# Designing a minibinder against a DNA polymerase beta domain protein

The target was a DNA polymerase beta domain protein region from the Terrabacteria group, and the binder was a helical miniprotein of 68 residues.

Target sequence: MTTTLNRNFNVPLKKIAEFCHKWEIIEFAVFGSILRDDFSSDSDIDCLVKFSENSYWSLFDRVKMKEELALILNRKVDLVNRKSIENSENWLRKQEILKTNKVIYVKE

Starting binder sequence: SLEEERAFRELSEPYNYAVDQAHLGPEAVRKAIKELKRIREEAKKYKSEEFQRDAKTVDDEIAPLKAQ

Here is the predicted structure of the unmutated complex.
């Protein structure tokens, strides 16, 4: 099953759910250009994820997550921890990301 | 080794923080680049193939941030 995030891009929801289960991600969202008209075939996909509270992931784990997600989405990706954005002192950019993202997966 | 495992853990948190912060505007991008360069140089101190690959991965992360 897929969902359309942009007229030029569909998301494989089952593969996203499997990815989130593997990496203990409880909420998966996208933000940035994929939600706007300037999204192109060359655009990276910005992903905003919320990890379970007790998970800890190393630099190596984050690299593997990014690589796996890029294969699923057939695009370069950025993987951003929602908690890091929520804790930021940059109020304007923080609010833009937190208010404009689109959630596509939530753990039951 | 235990020393390498400890170093790997100590580099991971600031790496994760820096890449996340790079989405928060031009000043945050500049700060993230500075921190990523520090992490790259620290990783290069270890001769293992794993740390050398990590240093290259960090370097690959810096390039698109500079293009902004």
């Amino acid at each position: 099953m897929t969902t359309t995030l942009n007229r030029n891009f569909n998301v494989p929801l089952k593969k996203i759910a499997e990815f989130c289960h593997k990496w203990e991600i409880i909420e998966f969202a996208v933000f940035g250009s994929i939600l706007r008209d300037d999204f192109s075939s060359d655009s990276d996909i910005d992903c905003l994820v919320k990890f379970s509270e007790n998970s800890y992931w190393s630099l190596f784990d984050r690299v593997k997550m990014k690589e796996e997600l890029a294969l699923i989405l057939n695009r370069k990706v950025d993987l951003v921890n929602r908690k890091s954005i929520e804790n930021s002192e940059n109020w304007l950019r923080k609010q833009e990301i937190l208010k404009t993202n689109k959630v596509i997966y939530v753990k039951e | 080794s235990l020393e390498e495992e400890r170093a790997f853990r100590e580099l991971s948190e600031p790496y994760n923080y820096a890449v996340d912060q790079a989405h928060l505007g031009p000043e945050a991008v500049r700060k993230a680049i500075k921190e990523l360069k520090r992490i790259r140089e620290e990783a290069k101190k270890y001769k293992s193939e794993e740390f050398q690959r990590d240093a290259k991965t960090v370097d690959d992360e810096i390039a698109p941030l500079k293009a902004q």

The target site comprised a helix bearing L59, F60, R62 and K66, a strand from D78 to N81, further helical residues including S84, I85, R93 and K94, and adjoining loops. All structures were computed, and every statement about binding is a prediction from a modelled interface, not a measurement.

Each design was made from the best one so far, called the baseline, and compared with it. Mutated positions always belong to the binder.

Design 1. The mutations were R to Q at position 9, in helix 1, and E to L at position 61, in helix 3. The starting binder could not be placed reliably on the target, so its contacts were unknown. The pair was predicted to be harmful. The variant's placement was also uncertain, leaving no structural explanation.

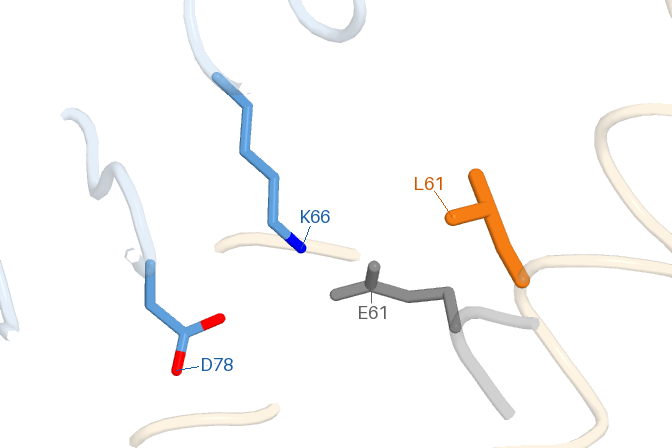
E to L at position 61 is shown with target K66 and D78, with the old side chain gray, the new one orange and target residues blue. These views use one predicted model apiece and draw its polar contacts as dashes; the text counts only contacts that most of the models share.

Design 2. Helix 1 received S to Y at position 12 and H to D at position 23, where neither original residue had known partners. This design was expected to be a weaker binder. It added an aromatic ring and a negative charge, but no dependable model showed what they met.

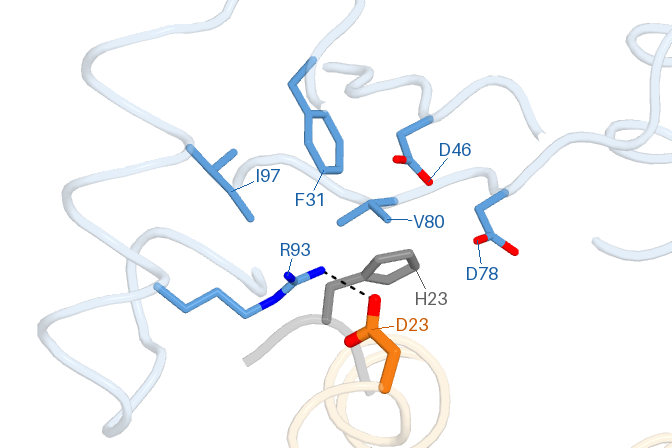
H to D at position 23 is shown with target F31, D46, D78 and V80.

Design 3. D to E at position 20 lengthened an acid in helix 1, while L to V at position 24 shortened a hydrophobic side chain, both with unknown contacts. The result was a poorer predicted binder. Even conservative mutations alter reach and shape, although the cause here remained unclear.

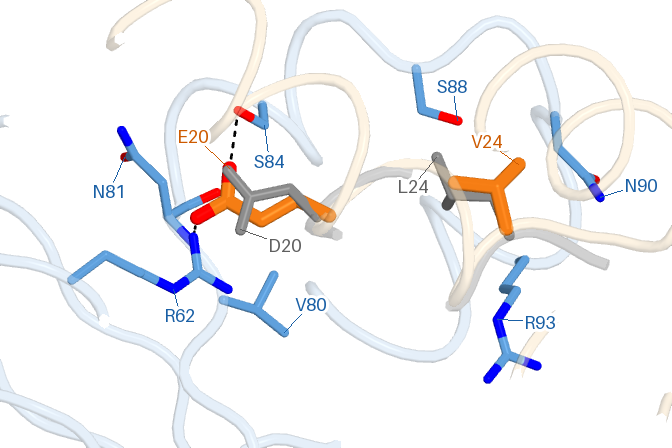
D to E at position 20 and L to V at position 24 appear with target R62, V80, S84 and R93.

Design 4. L to Q at position 24 was paired with E to W at position 50, in helix 3, again without established contacts. Together they were predicted to be harmful, and no trustworthy interface emerged to explain why.

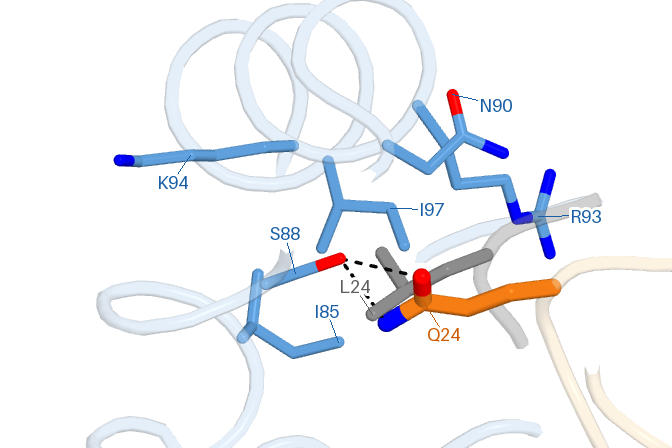
L to Q at position 24 is drawn with target I85, R93 and K94.

Design 5. H to D at position 23 returned alongside R to M at position 53, in helix 3, replacing residues whose partners were unresolved. A weaker binder was expected. Both designs carrying this aspartate had fared worse, but neither tested it alone.

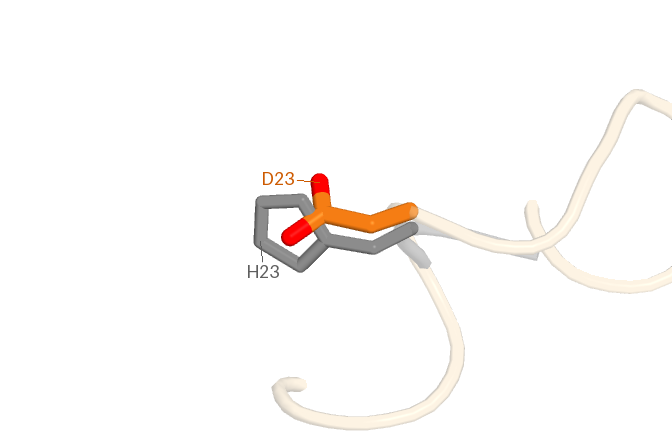
H to D at position 23 is shown with the old binder laid onto the new pose and no target residue near enough to draw.

Design 6. S to T at position 12 and H to Y at position 23 enlarged two helix 1 residues of undetermined role. The combination was predicted to be harmful. With the binding geometry still unsettled, neither mutation could be singled out.

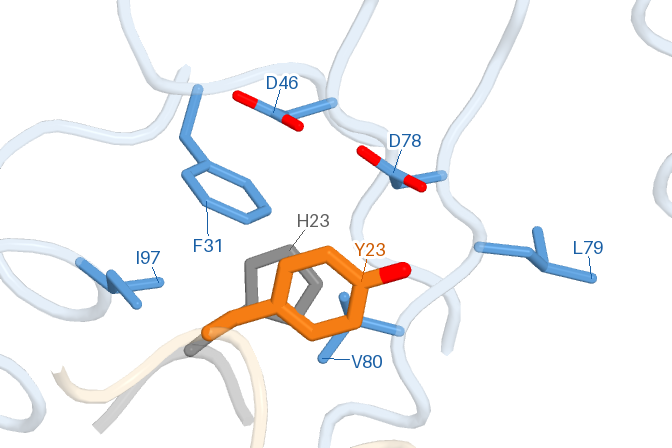
H to Y at position 23 appears with target F31, D78 and V80.

Design 7. R to A at position 9 accompanied D to E at position 20, with the original contacts still unknown. This was a poorer predicted binder, so the starting sequence remained the baseline. Glutamate at position 20 had now featured in two setbacks, suggesting, without structural support, that the shorter acid suited it better.

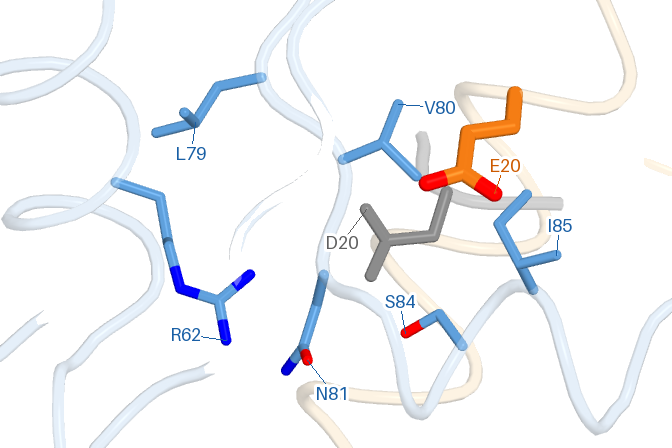
D to E at position 20 is shown with target R62, N81 and S84.

Design 8. E to L at position 50 and D to L at position 54 replaced two acids, one turn apart in helix 3, that had no assigned contacts. The design was expected to be a far stronger binder and became the baseline. It adopted a well-defined pose, with binder L50 against target F60 and binder L54 against target L59. Leucines probably suited this hydrophobic patch because they could cover it without the cost of burying charge, though their separate contributions were unknown.

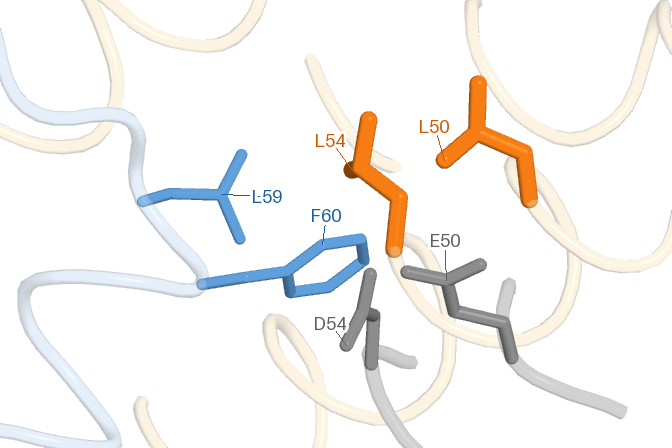
E to L at position 50 and D to L at position 54 appear with target L59 and F60.

Design 9. Helix 1 received N to W at position 16 and L to D at position 24. The asparagine had hydrogen-bonded to the backbone of target W57. The leucine had rested against target I85, R93 and K94, with its backbone hydrogen-bonded to target N90. The pair was predicted to be very harmful. The tryptophan contacted target F51, W57, R62 and M65, while the aspartate retained only target R93, forming a salt bridge. These contacts apparently could not replace the lost hydrogen bonds and leucine packing.

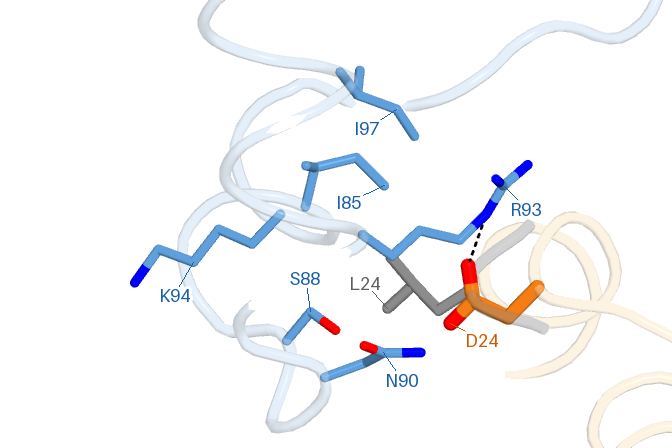
L to D at position 24 is drawn with target I85, N90, R93 and K94.

Design 10. The mutations were H to A at position 23 and P to R at position 64, in helix 3. The histidine had touched target D78 and V80, whereas the proline had no consistent partner. This better predicted binder became the baseline. The alanine kept the V80 contact, and the arginine formed a salt bridge with target D78 despite the nearby positive charge of target K66. Binder Q21 also gained a hydrogen bond to target S88. The new charge pair, less bulk beside the strand, or removal of a helical proline could each have helped.

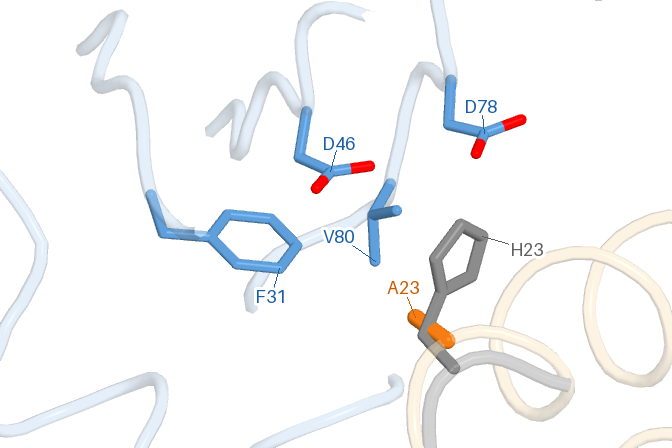
H to A at position 23 is shown with target F31, D46, D78 and V80.

Design 11. E to K at position 13 came with D to H at position 20, both in helix 1. The glutamate had touched and hydrogen-bonded to target Y56. The aspartate had nestled against target V80, N81 and S84, forming a salt bridge to target R62 and hydrogen bonds to S84 and the N81 backbone. A much weaker binder was expected, and it could no longer be positioned reliably. Losing the aspartate's polar network was a plausible cause, although the charge reversal at position 13 may have contributed.

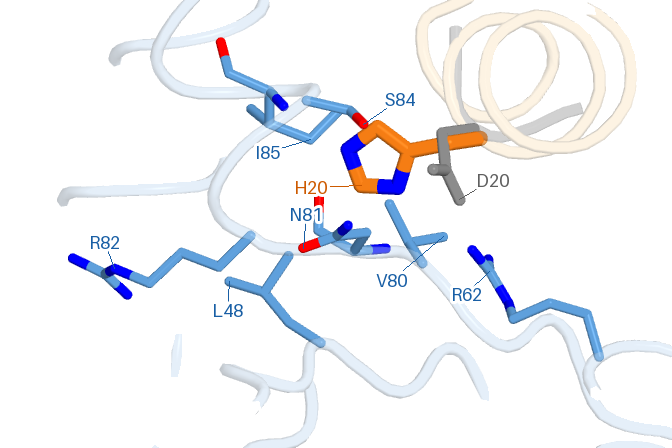
D to H at position 20 is overlaid on the earlier pose with target R62, V80, N81 and S84.

Design 12. R to P at position 9 was combined with E to K at position 61. The arginine had lain against target Y56, and the glutamate had only grazed target K66. The mutations were predicted to be very harmful, leaving no credible pose. Proline may have disrupted helix 1, since it lacks a backbone hydrogen-bond donor, and lysine may have repelled target K66.

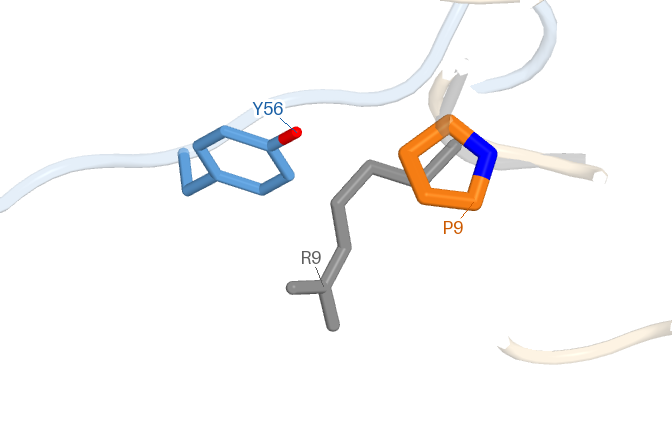
R to P at position 9 is overlaid on the earlier pose with target Y56.

Design 13. Y to S at position 17, in helix 1, removed a ring that touched target S84, and R to Y at position 64 removed the salt bridge to target D78. The pair was predicted to be harmless but offered no clear gain, so the baseline stayed. The serine just brushed S84, while the new tyrosine lay against D78 and hydrogen-bonded to it and to target D44. Those bonds, and relief from repulsion near target K66, may have balanced the losses.

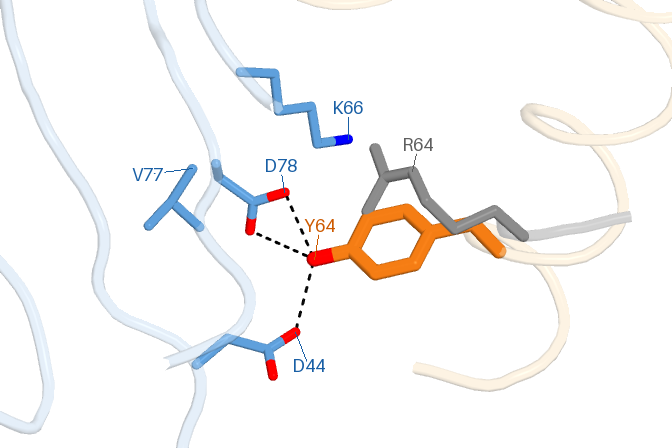
R to Y at position 64 appears with target D44, K66 and D78.

Design 14. R to V at position 9 and Y to R at position 15 replaced helix 1 residues that contacted target Y56 and L59, respectively. The combination was predicted to be helpful and was carried forward. The valine made no lasting contact, the new arginine still met L59, and binder T57 regained a contact with that leucine lost in design 10. Arginine's hydrocarbon stem could have supplied packing while its charged tip stayed solvated, but the contacts did not fully explain the gain.

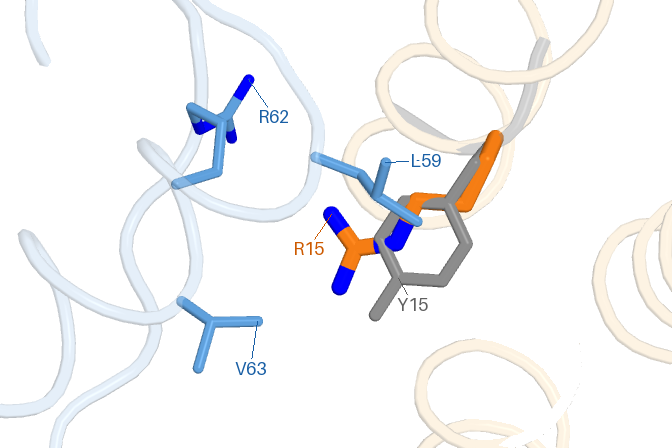
Y to R at position 15 is drawn with target L59, R62 and V63.

Design 15. N to S at position 16 shortened the residue bonded to the target W57 backbone, and R to L at position 64 removed the charge paired with target D78. The result was a far poorer predicted binder with no reliable placement. Serine may have been too short to keep the hydrogen bond. Leucine also could not bond to D78 as arginine and tyrosine had, although proline had allowed a defined pose without doing so.

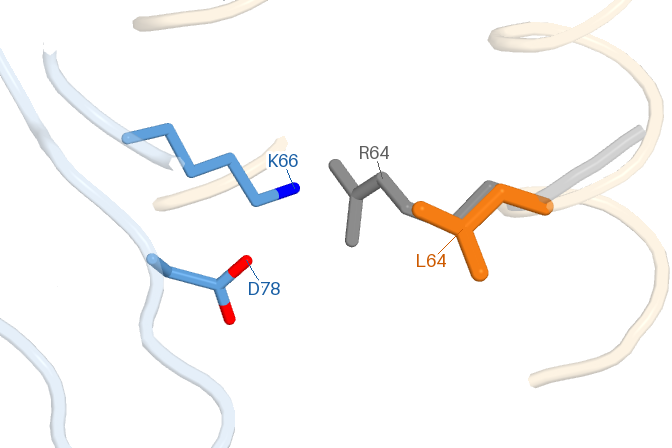
R to L at position 64 is overlaid on the earlier pose with target K66 and D78.

Design 16. L to Q at position 24 was joined by T to W at position 57, in helix 3. The leucine had contacted target I85, R93 and K94, and the threonine target L59. This design was expected to be a much weaker binder, and its contacts could not be assigned. Glutamine may have weakened hydrophobic packing, or tryptophan may have crowded the interface.

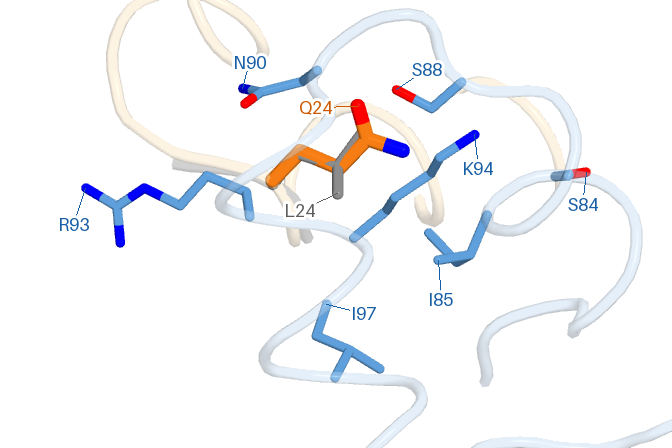
L to Q at position 24 is overlaid on the earlier pose with target I85, R93 and K94.

Design 14 was the best overall, a far better predicted binder than the start, with a confidently modelled interface. It combined its own two mutations with those of designs 8 and 10.

Final binder sequence: SLEEERAFVELSEPRNYAVDQAALGPEAVRKAIKELKRIREEAKKYKSELFQRLAKTVDDEIARLKAQ

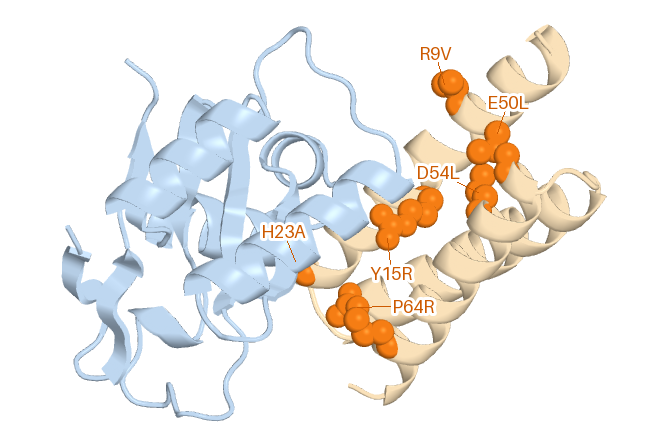
The final complex is shown with the target pale blue, the binder pale orange and side chains that differ from the start as orange spheres.

The predictions favored hydrophobic cover for target L59 and F60, supplied by leucines at binder positions 50 and 54 and supported by binder F8, R15, R53 and T57. Along helix 1, they favored asparagine at 16 for the target W57 backbone, aspartate at 20 for target R62, N81 and S84, a small alanine at 23 beside target V80, and leucine at 24 against target I85, R93 and K94. Position 64 suited a side chain able to bond with target D78, either arginine or tyrosine.

Because mutations always came in pairs, individual preferences remained inferences. Within that limit, the predictions argued against acids at positions 50 and 54, proline at 9, tryptophan at 57, shorter or polar residues at 24, and replacing binder N16 or D20.